Researcher: The target is an HTH arsR-type domain-containing protein from Pseudomonadota.

Target sequence: MDKNTAVIVFESLASGVRLDIFRLLVRAAPAGCVAGQIATELQLPPTNLSFHLKALTQAGLLTVEQEGRYMRYRANTDLMFGLVDYLTAECCSGVACTPLPADPDPAA

Starting minibinder: MGKEEKMRALRRVLEALVAFLVRMHKGGGISADMAEFIVIFAVPRLGRKMRVPASEEEMERLKQELLEILRREMAQ

The two are predicted to dock like this:
Amino acid sequence: MDKNTAVIVFESLASGVRLDIFRLLVRAAPAGCVAGQIATELQLPPTNLSFHLKALTQAGLLTVEQEGRYMRYRANTDLMFGLVDYLTAECCSGVACTPLPADPDPAA
Amino acid sequence: MGKEEKMRALRRVLEALVAFLVRMHKGGGISADMAEFIVIFAVPRLGRKMRVPASEEEMERLKQELLEILRREMAQ
């Protein structure tokens, strides 16, 4: 993950509403939710929800699949794992957060 | 490397991440909810990446311990 992608993720999830939507969809993984389910669970007006779903999808945080007449949304959890990798490389500079080497292929 | 050594290394990495997130939060760079969310993803991700042979119960316990530390430190 590069810096620009990490900034997009942080900016997209800075909204309390967008964070709530994303967290709901993480809990609903792998099935995800259709828009009506999200609106009901979070008590959001449909127009407000549609705006946030579009923003999250454009940021790459959600995927969307047509399921008959409905659109099903899922959290892109791989993007969050990428953010973790970015932060652990950045915060540790290879000192405290360096992963252990893979099983014994010590330079021996 | 044995399981206990890998568990200690994992905990050390995660505690460093938690310390960094506390500093970011206190500096106004992330919300408390976002910091917690990052820890939730970091525990299983780093456990897999570092090939720690911990049970799901052990990993869940580690996650809850780290979240408790994070919440406490952010509140100060």

Modeller: All structures and binding effects here are predictions, not measurements, and may be mistaken.

Researcher: What is the expected binding outcome of D to V at binder position 33?

Modeller: Probably greatly diminished binding, so the start remains the baseline. In helix 2, D33 only grazes target L19 and R23. Valine settles against L19, but binder F37 loses target M80 and binder I38 loses target L83. Those losses may outweigh the local gain.

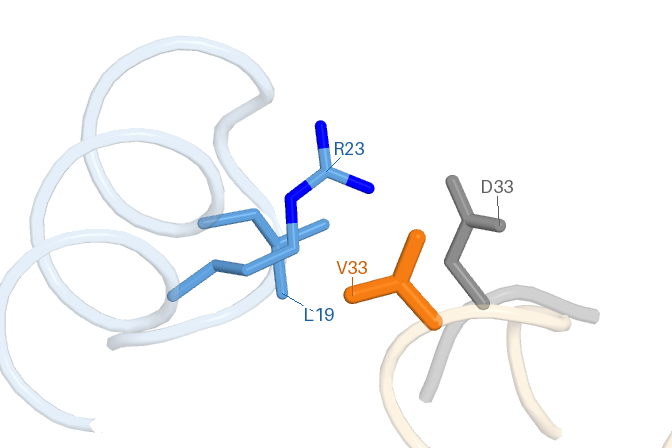
D to V at position 33, with the old side chain gray, the new one orange, and target residues, here L19 and R23, blue. The close-ups each come from a single predicted structure, whose polar contacts are dashed; the text counts only contacts that most of the models share.

Researcher: Does A to T at position 9 weaken the interaction?

Modeller: No, the predicted interaction is essentially unaffected, and the baseline stays. A9, in helix 1, has no stable target partner, and threonine merely brushes target V95 and A96, apparently too lightly to matter.

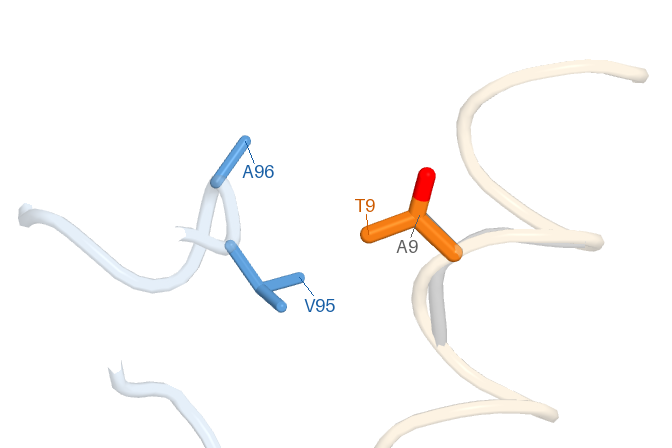
A to T at position 9 near target V95 and A96, with the old binder laid onto the new pose.

Researcher: How would K to S at position 6, with R to I at position 45, change engagement?

Modeller: It sharply weakens predicted engagement, and neither is kept. Binder K6 only skims target L100, whereas R45, in helix 2, lies against target F81 and V84 and forms a salt bridge with D85. The variant has no reliable bound arrangement. Losing that charge pair is a plausible cause, but this round cannot separate the substitutions.

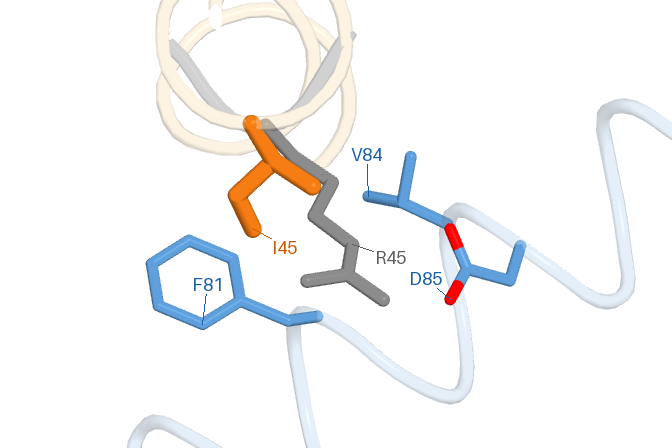
R to I at position 45 near target F81, V84 and D85, with the variant laid onto the earlier pose.

Researcher: Rate A to I at position 16 as positive, negative or null for affinity.

Modeller: Strongly negative, by prediction, so alanine stays. A16, in helix 1, lightly touches target A96 and C97. Isoleucine reaches target C91, and binder L46 gains target V84, but binder F20 loses C91 and binder I38 loses target L83 and L87. The added bulk seems to disturb neighbouring packing.

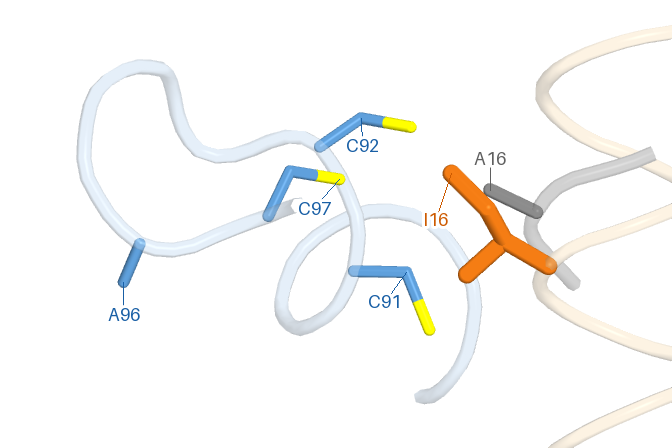
A to I at position 16, with target C91, C92, A96 and C97.

Researcher: Is the variant with L to R at position 17 and F to W at position 37 a stronger binder than the baseline?

Modeller: No, it is predicted to be far weaker and is dropped. Binder L17 sits against target L87 and T88, and binder F37 against target L19, F22, R23 and M80. The variant cannot be placed with confidence. Burying a charge or crowding a packed site could each be responsible.

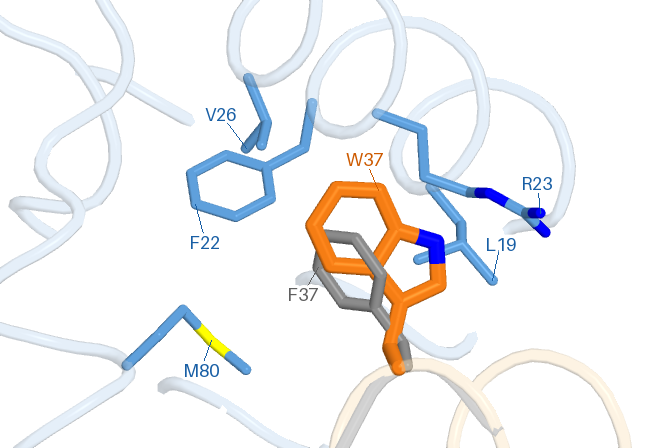
F to W at position 37 near target L19, F22, R23, V26 and M80, with the variant laid onto the earlier pose.

Researcher: What binding outcome is expected from R to M at position 12?

Modeller: Probably diminished binding, so arginine stays. Neither side chain holds a target contact from this helix 1 position. Binder I38 loses target L83, but the contacts do not explain why.

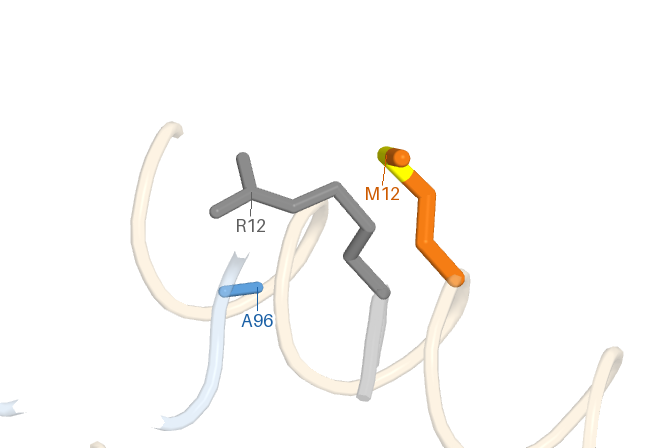
R to M at position 12, with target A96.

Researcher: Do M to L at position 1 and F to Y at position 41 weaken the interaction?

Modeller: Yes, the modelled interaction weakens greatly, and both are discarded. Binder M1, in a loop, rests on target L100, while F41, in helix 2, meets target V26, T77, M80 and F81. No dependable pose emerges for the variant. Tyrosine's hydroxyl may suit that largely nonpolar patch poorly, though its effect is not isolated.

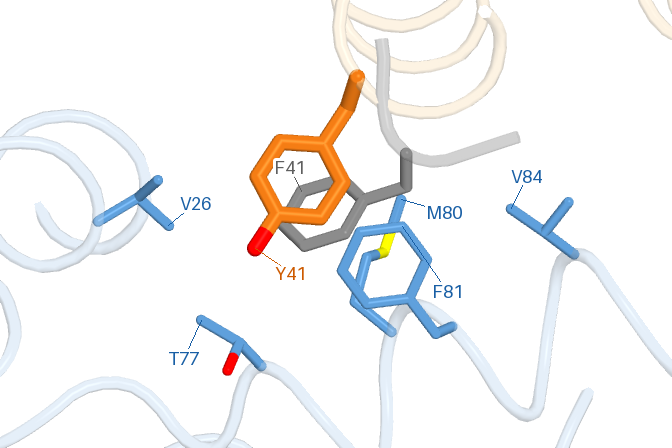
F to Y at position 41, with target V26, T77, M80, F81 and V84.

Researcher: How would F to L at position 20 change engagement?

Modeller: It strengthens predicted engagement, and this variant becomes the baseline. From helix 1, both side chains contact target L87 and C91, so the partners alone do not explain the gain. Leucine may fit there more easily than a rigid ring.

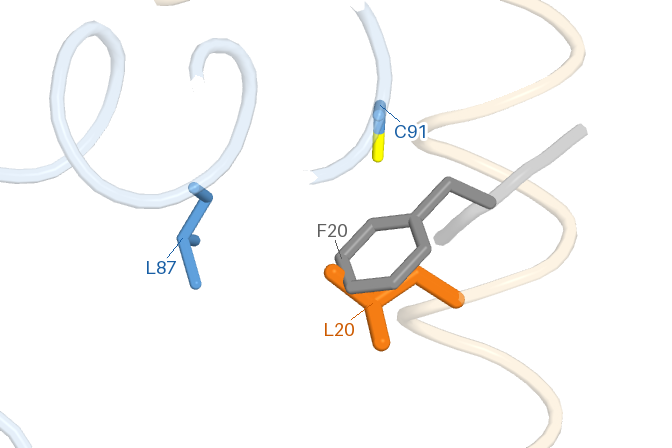
F to L at position 20, with target L87 and C91.

Researcher: Are I to E at position 40 and R to H at position 45 together positive, negative or null for affinity?

Modeller: Positive, the predictions say, and both join the baseline. In helix 2, I40 has no lasting target contact, whereas glutamate forms a salt bridge with target R23. Binder H45 retains target F81 and V84 and replaces the salt bridge to D85 with packing and a hydrogen bond. Both suit their polar partners, and neither can take sole credit.

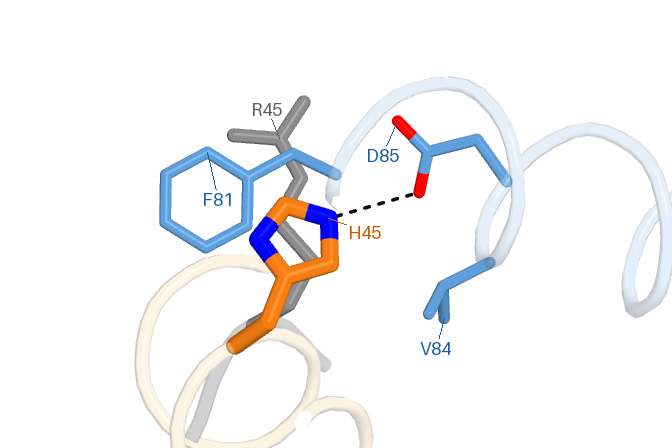
R to H at position 45, with target F81, V84 and D85.

Researcher: Does L to F at position 17 give a stronger binder than the baseline?

Modeller: No, a weaker one is predicted, so leucine stays. The ring keeps target L87 and T88 and adds V84 and C91, while target T88 gains binder L46 and loses binder V13. Touching more residues need not mean fitting better, and the ring may strain the seating of helix 1.

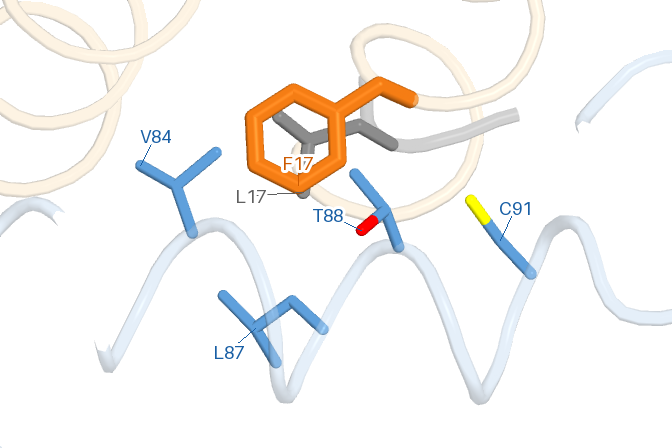
L to F at position 17, with target V84, L87, T88 and C91.

Researcher: What is the expected outcome of F to W at position 41 with H to Y at position 45?

Modeller: Probably much poorer binding, and the baseline holds. Binder W41 still meets target V26, T77, M80 and F81, and binder Y45 keeps target F81, V84 and the hydrogen bond to D85. The unchanged partners offer no explanation, though two enlarged rings a helical turn apart could crowd each other.

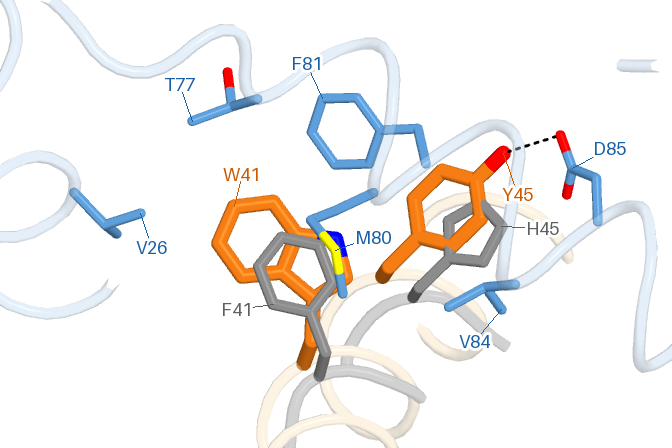
F to W at position 41 and H to Y at position 45, with target V26, T77, M80, F81, V84 and D85.

Researcher: Do K to F at position 49 and R to L at position 51 weaken the interaction?

Modeller: Yes, the computed interaction is far weaker, so neither carries forward. Binder position 49, in helix 2, trades its salt bridge with target D85 for contact with P99. Loop position 51, previously unengaged, reaches target L100. Binder H45 also stops packing against D85, suggesting that the new nonpolar contacts compensate poorly for disruption around that aspartate.

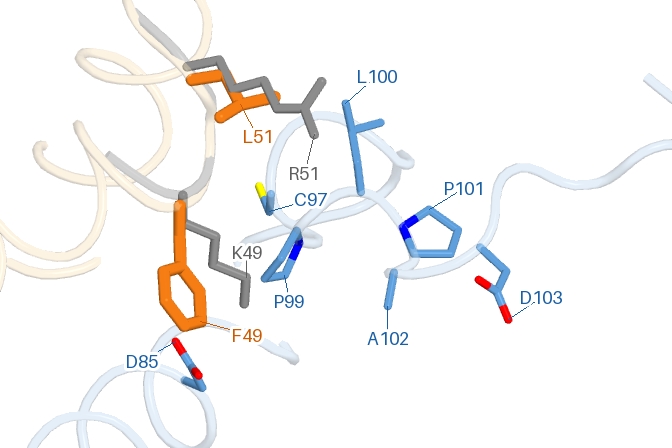
K to F at position 49 and R to L at position 51, with target residues including D85, P99 and L100.

Researcher: How would H to I at position 45 alter engagement?

Modeller: It greatly weakens modelled engagement, so histidine stays. Isoleucine keeps target F81 but loses V84 and D85, and the binder shifts. Its side chain cannot hydrogen bond, which supports the inference that target D85 needs a polar partner here.

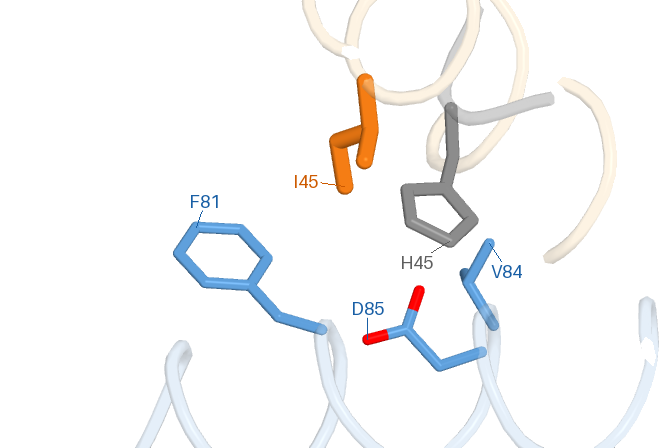
H to I at position 45, with target F81, V84 and D85.

Researcher: Rate F to L at position 41 as positive, negative or null for affinity.

Modeller: Positive, as modelled, and it enters the baseline. Phenylalanine touches target V26, T77, M80 and F81, while leucine keeps only M80. A smaller nonpolar side chain may let helix 2 sit more comfortably, consistent with the poor rounds that include tyrosine or tryptophan here.

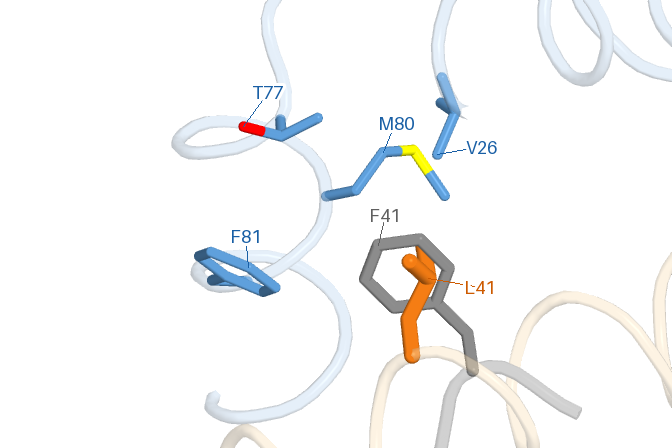
F to L at position 41, with target V26, T77, M80 and F81.

Researcher: Is the variant with F to L at position 37 stronger than the baseline?

Modeller: No, it is predicted to be about equivalent, and phenylalanine stays. In helix 2, leucine retains target F22 and R23 but gives up L19, V26 and M80. The ring's wider reach appears dispensable.

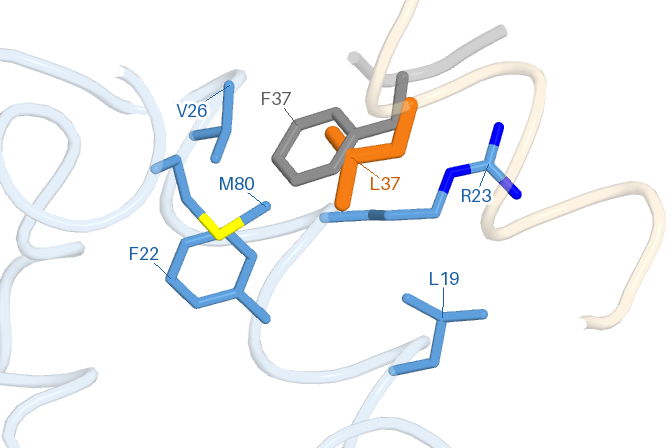
F to L at position 37, with target L19, F22, R23, V26 and M80.

Researcher: What is expected from L to A at position 20 with K to A at position 49?

Modeller: Probably unchanged binding, and neither is adopted. Binder position 20 loses target L87 and just grazes C91, while position 49 loses its salt bridge with target D85. The backbone hydrogen bond between binder D33 and target R23 also goes. These contacts seem nonessential here, unless the substitutions have offsetting effects.

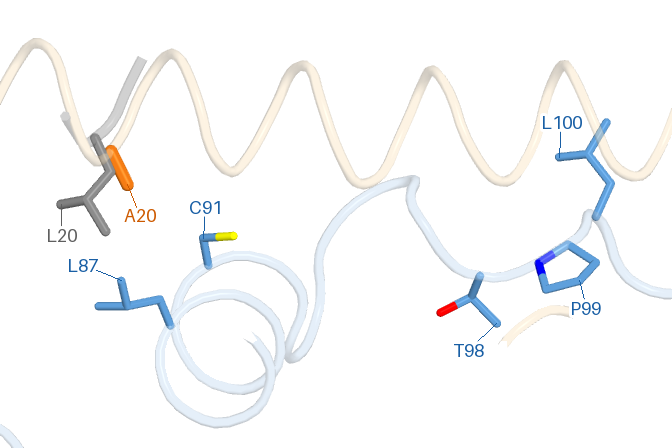
L to A at position 20, with target residues including L87 and C91.

Researcher: Does R to W at binder position 23 weaken the interaction?

Modeller: No, the computed interaction is much the same, so the baseline stands. Neither side chain at this helix 1 position engages the target steadily, which probably explains the tolerance.

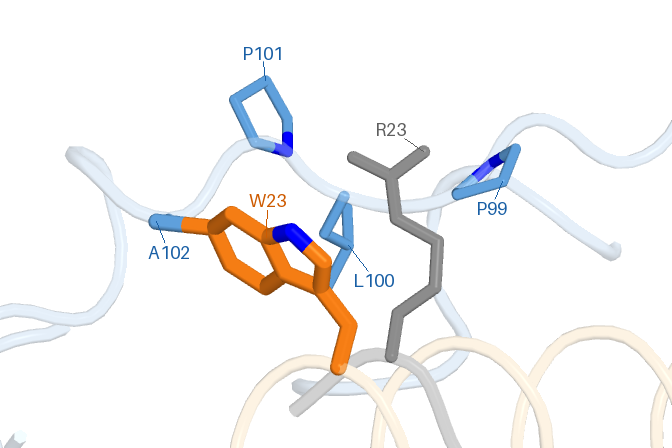
R to W at binder position 23, with target P99, L100, P101 and A102.

Researcher: How would R to M at position 48 change engagement?

Modeller: It leaves predicted engagement about unchanged and is not kept. R48, in helix 2, only brushes target F81, and methionine finds no stable partner, so there seems little to lose.

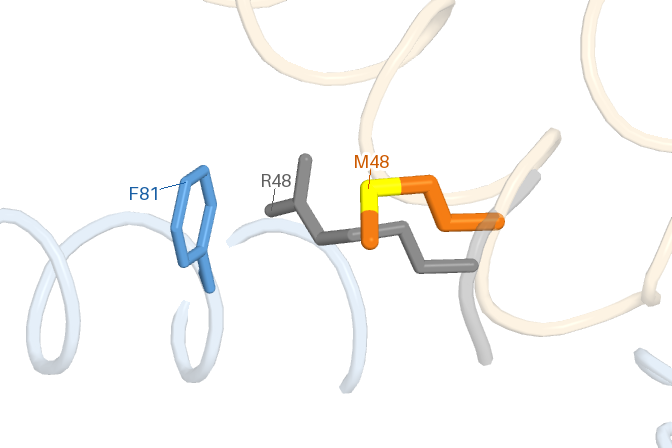
R to M at position 48, with target F81.

Researcher: Which design is best overall?

Modeller: The one combining F to L at position 20, I to E at position 40, F to L at position 41 and R to H at position 45. It is predicted to bind far better than the start, with a confidently modelled interface.

Final sequence: MGKEEKMRALRRVLEALVALLVRMHKGGGISADMAEFIVELAVPHLGRKMRVPASEEEMERLKQELLEILRREMAQ

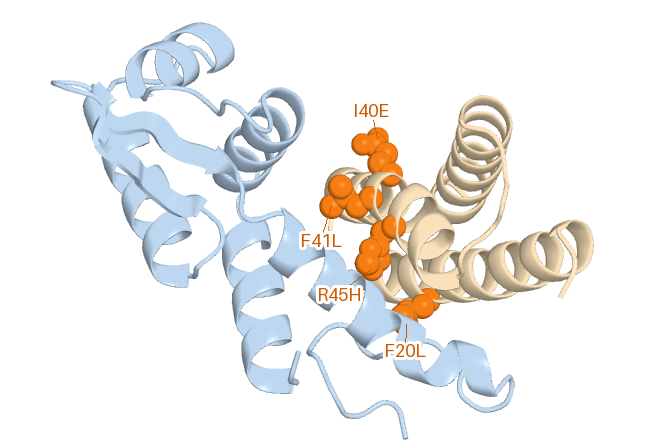
The whole final complex, with the target pale blue, the binder pale orange and side chains that differ from the start as orange spheres.

Researcher: What does this target want from a binder?

Modeller: The predictions favor a nonpolar face with polar partners for the target's charges. On binder helix 1, V13, L17 and L20 cover target L87 and T88. Binder M24, I30, M34 and I38 gather around target F10. On helix 2, F37 meets target F22 and R23, where leucine also serves, L41 meets target M80, and binder A42 and L46 cover target V84. Leucine is favored over phenylalanine at positions 17, 20 and 41.

For the charges, the favored pair is binder E40 facing target R23 and binder H45 hydrogen bonding to target D85, while the salt bridge from binder K49 appears optional. The predictions argue against isoleucine at position 16 or 45, valine at 33 and methionine at 12. Less certainly, because those substitutions come paired, they also discourage a charge at 17, larger rings at 37, 41 and 45, and bulky nonpolar residues at 49 and 51.